Designing a minibinder against an IPExxxVDY family protein

The site on this Arachidicoccus protein, a member of the IPExxxVDY family, posed a mixed chemical problem. Aromatic and aliphatic side chains lay among charged groups and exposed backbone, so a binder had to cover oily surface without stranding polar atoms away from water.

Target sequence: MKQGKSFLLDISDSYEAFFEDAILIGIVTSHKSYKFCLRLNKMLSFNFRLNTEIEIILRKKNRSYHFPVYQSDVRHSFIKHYLYDNRNDGEVLLPEFKNIDFVWLIKGAPSYDIQLNEMLQIINSMDGIQLATEIEHANLPNKQNLIF

Starting design, a helical minibinder of 88 residues: MSEREKRIAELKAQIPALQRVMGLVKSGDREKAKKKLAPFEKQGNKYLAEDLARAEATDDPKEFKRLAKEMIIRLIVRAMREIAILEN

The two are predicted to dock like this:
Amino acid sequence: MKQGKSFLLDISDSYEAFFEDAILIGIVTSHKSYKFCLRLNKMLSFNFRLNTEIEIILRKKNRSYHFPVYQSDVRHSFIKHYLYDNRNDGEVLLPEFKNIDFVWLIKGAPSYDIQLNEMLQIINSMDGIQLATEIEHANLPNKQNLIF
Amino acid sequence: MSEREKRIAELKAQIPALQRVMGLVKSGDREKAKKKLAPFEKQGNKYLAEDLARAEATDDPKEFKRLAKEMIIRLIVRAMREIAILEN
């Protein structure tokens, strides 16, 4: 079948629909996922916990790689927070950012800018955090890996 | 044909069907798009059910279009991932 290139291009333009209401954050930290989640919950009053209903599985090198997703909800709001482990057994969920340990997706928060800067300042001050920064999602070739 | 092969064929048929519904959403054919999306509501995903409920509740054609496009992309990506798993 000689249509693979056209098929991929047609779908990739549509991925932006998922990100239209999204903010993406990259985290570099020495913390493991469960410890980082506990610190966020304590310090910023989130309720991150593993979402066992979200399965991000990438098929590469004749095997499956699983990337856990932790979820925190905002009461009385459509805003959802998703924290992705960016690594599994040597594979990377977003290869564009090999040095990032967690990808943080905020959905439903287009008017979140002022609170976002304050949140990032607090996170960057936390012990064990090297960097927390907003990521531009418009030009990420592998952003479909975050869709569920 | 095995159950695995039947599932792969089903998923591969879903993708172009969903792409056609995306065309209906983009062209503003809301009622036809809703009708074509209704069968996917029962695929047991609470996130899809939440988005469908918002889409059915809204009077705003732009909000419907945004929600419908997101739902279609989520279904396509899920199908593509399942195909990749099952083919190995």

All structures and binding outcomes here were predicted, not measured. Each trial mutated the current lead, meaning the best design so far, and residues belong to the binder unless marked as the target's.

1. Engineered into the starting design, the mutations Lys26 to Arg, Glu50 to Lys and Glu70 to Tyr were predicted to loosen binding greatly. Lys26, in helix 1, had only grazed target Ser14, but Glu50 in helix 3 and Glu70 in helix 4 had formed salt bridges with target Lys80 and Lys107, respectively. The variant could not be placed reliably, so the loss of these charge pairs was only a plausible cause.

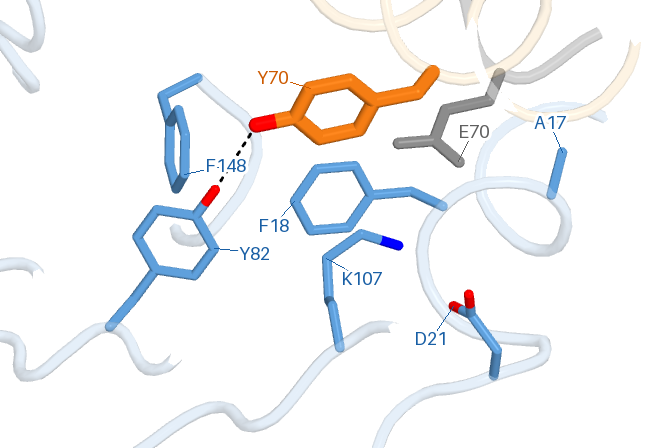
Glu70 to Tyr near target Phe18, Asp21 and Lys107, with the old side chain gray, the new one orange and target residues blue. Throughout, dashed lines are the polar contacts of just the one model drawn; the text counts only contacts that most of the models share.

2. It seemed that Tyr47 to Thr and Arg81 to Tyr, when placed in the current lead, were very unfavorable to predicted binding. In helix 3, Thr47 kept contact with target Asn51 and Ile54, exchanging a hydrogen bond to target Gln71 for a backbone one to target Glu53. In helix 4, Arg81 had hydrogen-bonded to the backbone of target Gln144, Asn145 and Ile147, which tyrosine merely brushed. One hydroxyl probably could not replace arginine's several donors.

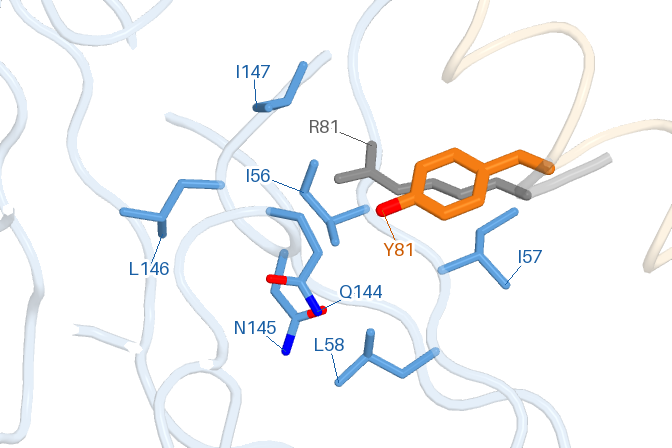
Arg81 to Tyr near target Gln144, Asn145 and Ile147.

3. Lys46 to Arg, Glu50 to Asn and Arg54 to Leu, all in helix 3, were expected to weaken binding. Arg46 preserved the salt bridge to target Glu53, and Leu54 still rested on target Phe78. Asn50 lost the bridge to target Lys80, and Lys69 parted from target Glu20, which together may have explained the decline.

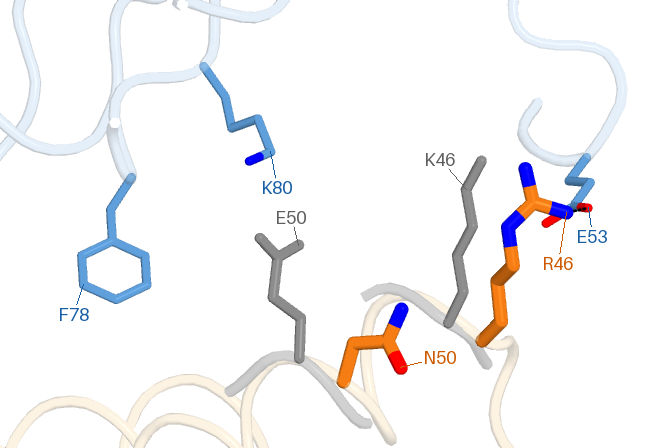
Lys46 to Arg and Glu50 to Asn near target Glu53, Phe78 and Lys80.

4. Computed binding strength for the Tyr47 to Leu, Arg54 to Phe and Ile73 to Tyr variant seemed far lower than for the current lead. No dependable complex emerged. Ile73, in helix 4, had nestled against target Ser14, Tyr15 and Ile147, where a ring may have been too bulky, and leucine lacked the hydrogen-bonding hydroxyl of Tyr47.

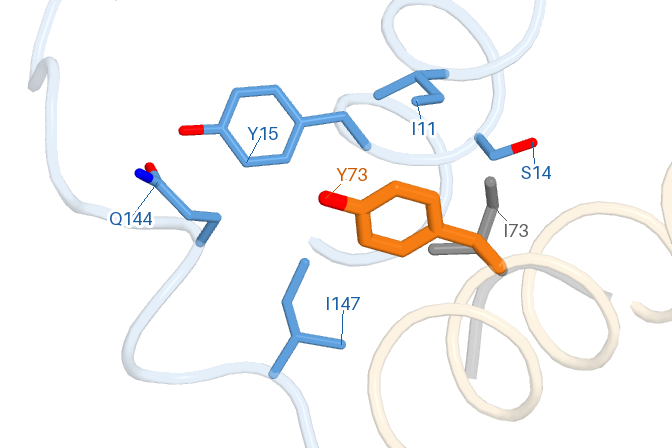
Ile73 to Tyr near target Ser14, Tyr15 and Ile147.

5. Built into the current lead, Gln19 to Tyr, Glu70 to Tyr, Arg74 to Val and Ala84 to Tyr sharply loosened modelled binding, leaving the pose uncertain. Gln19 and Ala84 had been peripheral. Arg74, in helix 4, had lain against target Phe18 and Phe148 and hydrogen-bonded to the latter's backbone, which a valine side chain could not do. The charge of Glu70 was also gone.

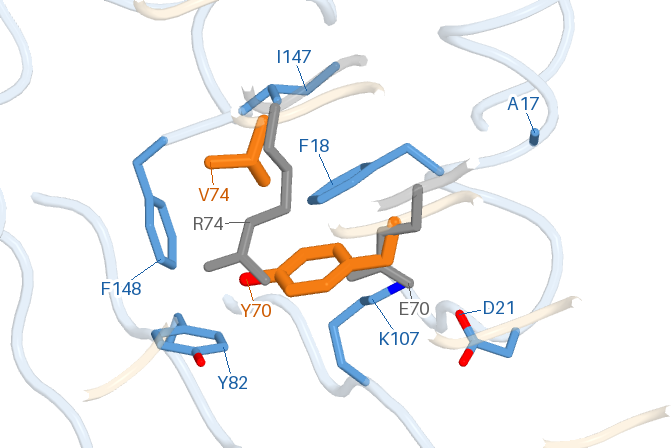
Glu70 to Tyr and Arg74 to Val near target Phe18, Lys107 and Phe148.

6. Glu50 to Tyr, Glu70 to Lys and Ile73 to Met, when placed in the current lead, seemed strongly unfavorable to predicted binding. The new contacts were unresolved, but both acids that had paired with target lysines were removed, and Lys70 may have repelled target Lys107.

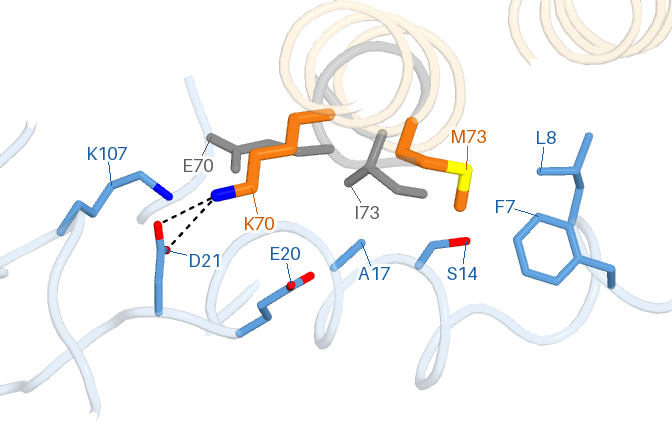
Ile73 to Met and Glu70 to Lys near target Ser14, Asp21 and Lys107.

7. Ile15 to Leu, Tyr47 to Lys and Arg81 to Gln were expected to weaken binding severely, and gave no trustworthy structure. Ile15 had made no lasting target contact. Likelier causes were the loss of the ring lying on target Ile54 and the shorter, neutral donor at position 81.

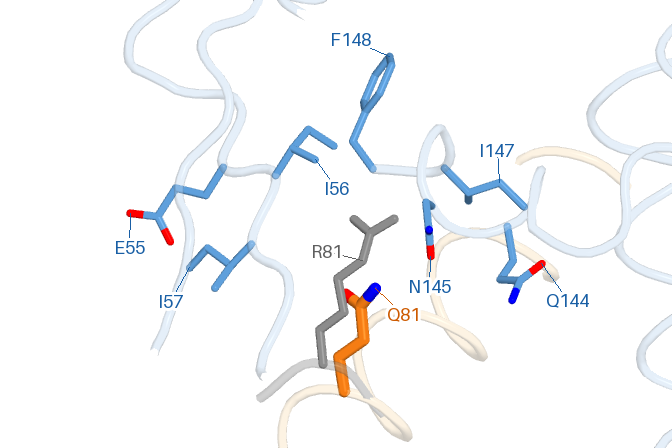
Arg81 to Gln near target Gln144, Asn145 and Ile147.

8. Predicted binding strength for the Tyr47 to Arg and Val77 to Trp variant seemed far below that of the current lead. Val77, in helix 4, had fitted against target Tyr15 and Ile147. Tryptophan may have overfilled that space while position 47 lost its ring, but the complex was too uncertain to show this.

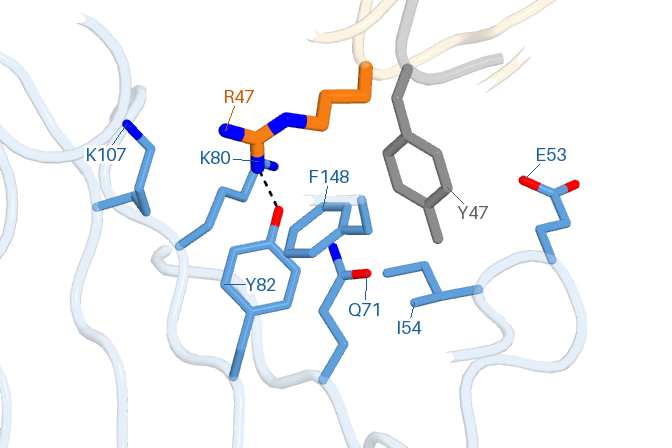
Tyr47 to Arg near target Glu53, Ile54 and Gln71.

9. Introduced into the current lead, Arg54 to Met, Met80 to Val and Arg81 to Ser were predicted to loosen binding greatly. Arg54 had leaned on target Phe78, and Met80 on target Ile11. Serine was presumably too short for the backbone hydrogen bonds of Arg81, although no settled pose was available to confirm it.

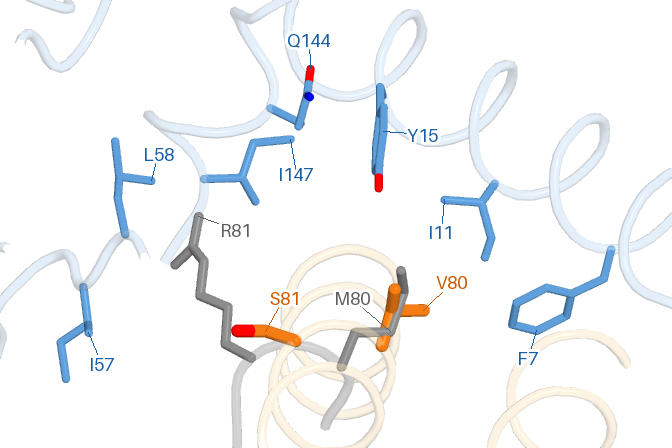
Arg81 to Ser and Met80 to Val near target Ile11, Gln144 and Ile147.

10. It seemed that Gln19 to Arg, Arg54 to Glu and Arg74 to Leu were highly unfavorable to computed binding. The binder's placement was unclear. Leucine could offer oily surface to the target's phenylalanines but no side-chain hydrogen bond, one possible cost alongside the two other charge changes.

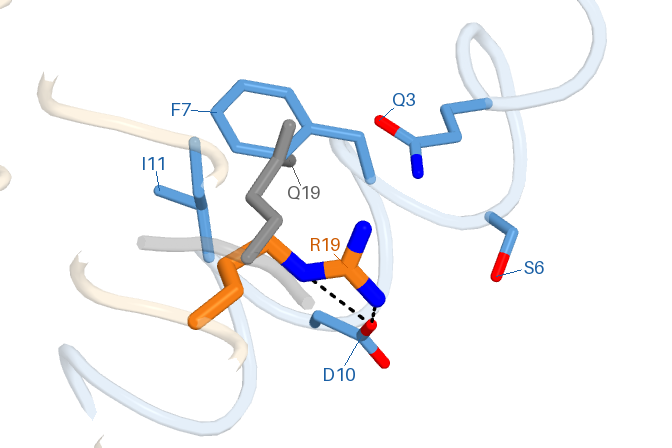
Gln19 to Arg near target Phe7, Asp10 and Ile11.

11. Arg74 to Phe, Arg81 to Gln and Asn88 to Glu were expected to weaken binding drastically. Both arginines that had gripped the target's C-terminal backbone were removed, probably outweighing any attraction between Glu88, at the binder's tip, and target Arg59. No reliable complex was obtained.

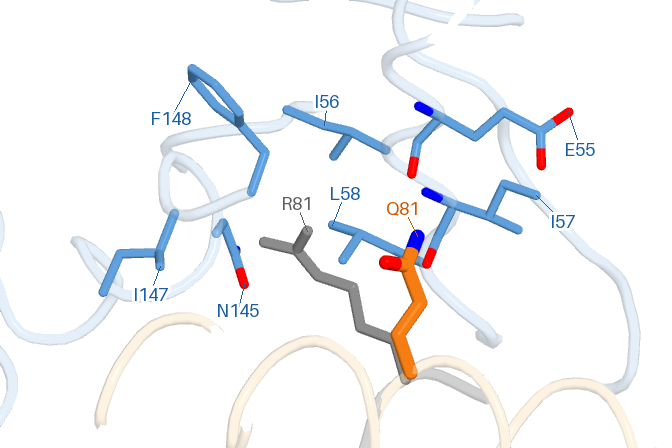
Arg81 to Gln, with the variant laid onto the earlier design's pose, near target Asn145, Ile147 and Phe148.

12. Modelled binding strength for the Ile15 to Val, Glu50 to Arg, Glu70 to Arg and Ile73 to Met variant seemed much lower than for the current lead, still the starting design. Its geometry was doubtful, but reversing both charges facing target Lys80 and Lys107 plausibly turned attraction into repulsion.

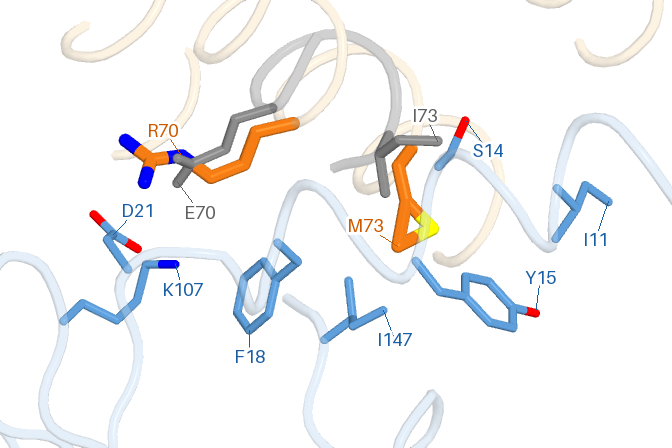
Ile73 to Met and Glu70 to Arg near target Tyr15, Phe18 and Lys107.

13. Engineered into the current lead, Thr58 to Ala, Ile73 to Val and Arg78 to Asn were predicted to tighten binding, and were carried forward. Valine kept the contacts with target Ser14, Tyr15 and Ile147 using one carbon fewer, perhaps an easier fit. Position 78 came into light contact with target Phe148, while loop position 58 stayed off the interface. Glu50 lost its salt bridge and Arg54 left target Phe78, suggesting that neither contact was essential.

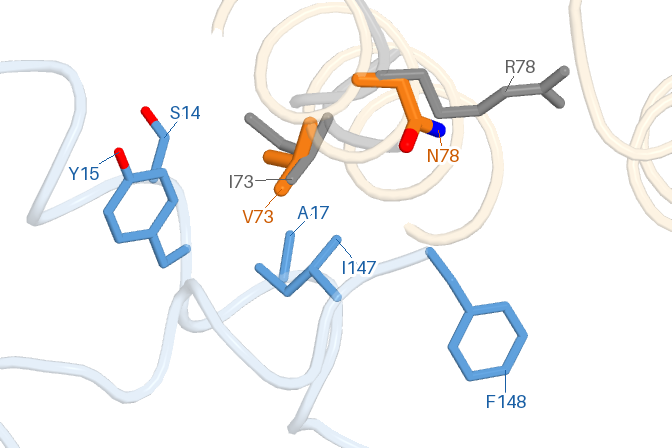
Ile73 to Val and Arg78 to Asn near target Tyr15, Ile147 and Phe148.

14. It seemed that Val21 to Ala and Met80 to Gln, when placed in the current lead, were favorable to predicted binding, and both were kept. Their own contacts did not explain this: position 21 stayed off the interface, and position 80 still skimmed target Ile11 and Tyr15. Elsewhere, Tyr47 gained packing against target Ile54 and Phe148, and Arg74 settled onto target Ile147, away from the like charge of target Lys107. The binder may have seated better, despite losing the Lys69 salt bridge.

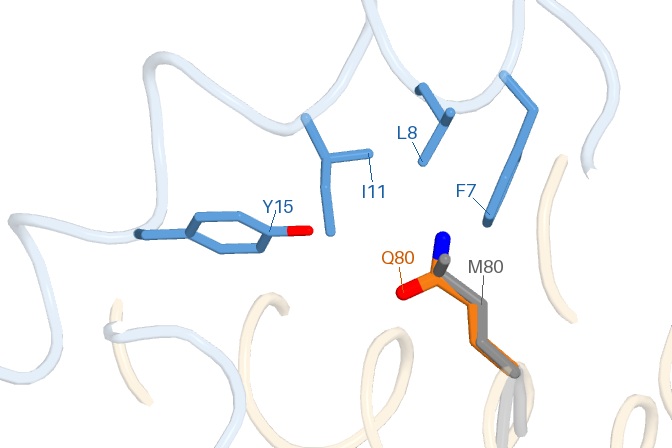
Met80 to Gln near target Ile11 and Tyr15.

15. Glu70 to Trp, Ile76 to Tyr and Asn78 to Met were expected to weaken binding, and were dropped. Trp70 covered target Ala17, Phe18, Asp21 and Lys107 and hydrogen-bonded to the alanine's backbone. Tyr76 added contact with target Tyr15, and Met78 remained marginal. The extra packing apparently did not repay the lost salt bridge to target Lys107 and the departure of Tyr47 from target Phe148.

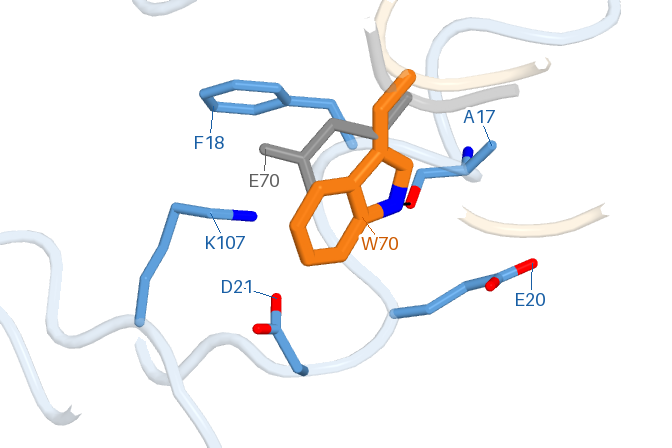
Glu70 to Trp near target Ala17, Phe18, Asp21 and Lys107.

16. Computed binding strength for the Gln19 to Glu, Lys42 to Gly, Asn45 to Pro and Lys46 to Arg variant seemed higher than for the current lead, which it replaced. Glu19 only grazed target Leu8, Pro45 and Arg46 brushed target Glu53, and Gly42 made no lasting contact. Glu70 gained packing on target Ala17, but Val73 and Arg81 shed some interactions, so the contacts gave no clear explanation. Glycine and proline may have reshaped the loop before helix 3.

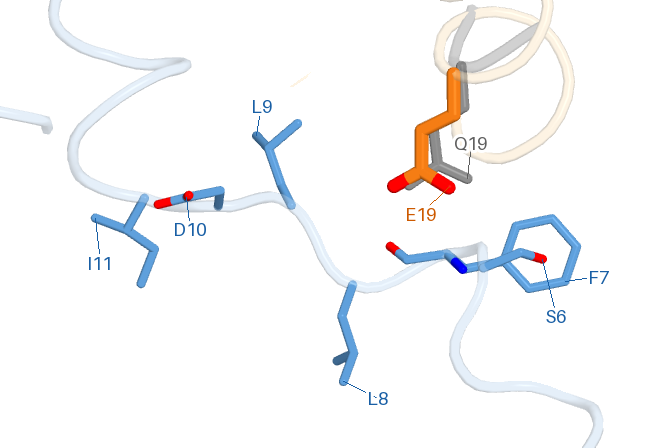
Gln19 to Glu near target Phe7, Leu8 and Ile11.

The best design combined the mutations of trials 13, 14 and 16 and was predicted to bind far better than the start: MSEREKRIAELKAQIPALERAMGLVKSGDREKAKKKLAPFEGQGPRYLAEDLARAEAADDPKEFKRLAKEMIVRLIVNAQREIAILEN

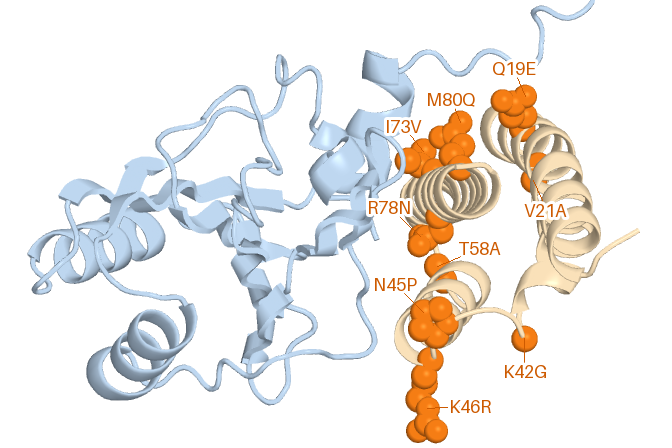
The final complex, with the target pale blue, the binder pale orange and side chains that differ from the start as orange spheres.

The predictions favored an interface carried by helix 4. It had an acid at position 70 for target Lys107, compact aliphatic residues at 73 and 77 against target Tyr15, and arginines at 74 and 81 that both covered hydrophobic side chains and hydrogen-bonded to the target's C-terminal backbone. From helix 3, Tyr47 laid its ring against target Ile54 and Phe148. At the edges, Arg66 paired with target Asp21 and Ile85 covered target Ile57, though neither was varied.

The predictions disfavored variants that removed or reversed the charge at 70, put large side chains at 73 or 77, or replaced Tyr47, Arg74 or Arg81. Because mutations always came in groups, each of these preferences remained an inference. The favored designs kept this core chemistry, trimmed position 73 and otherwise changed only the periphery.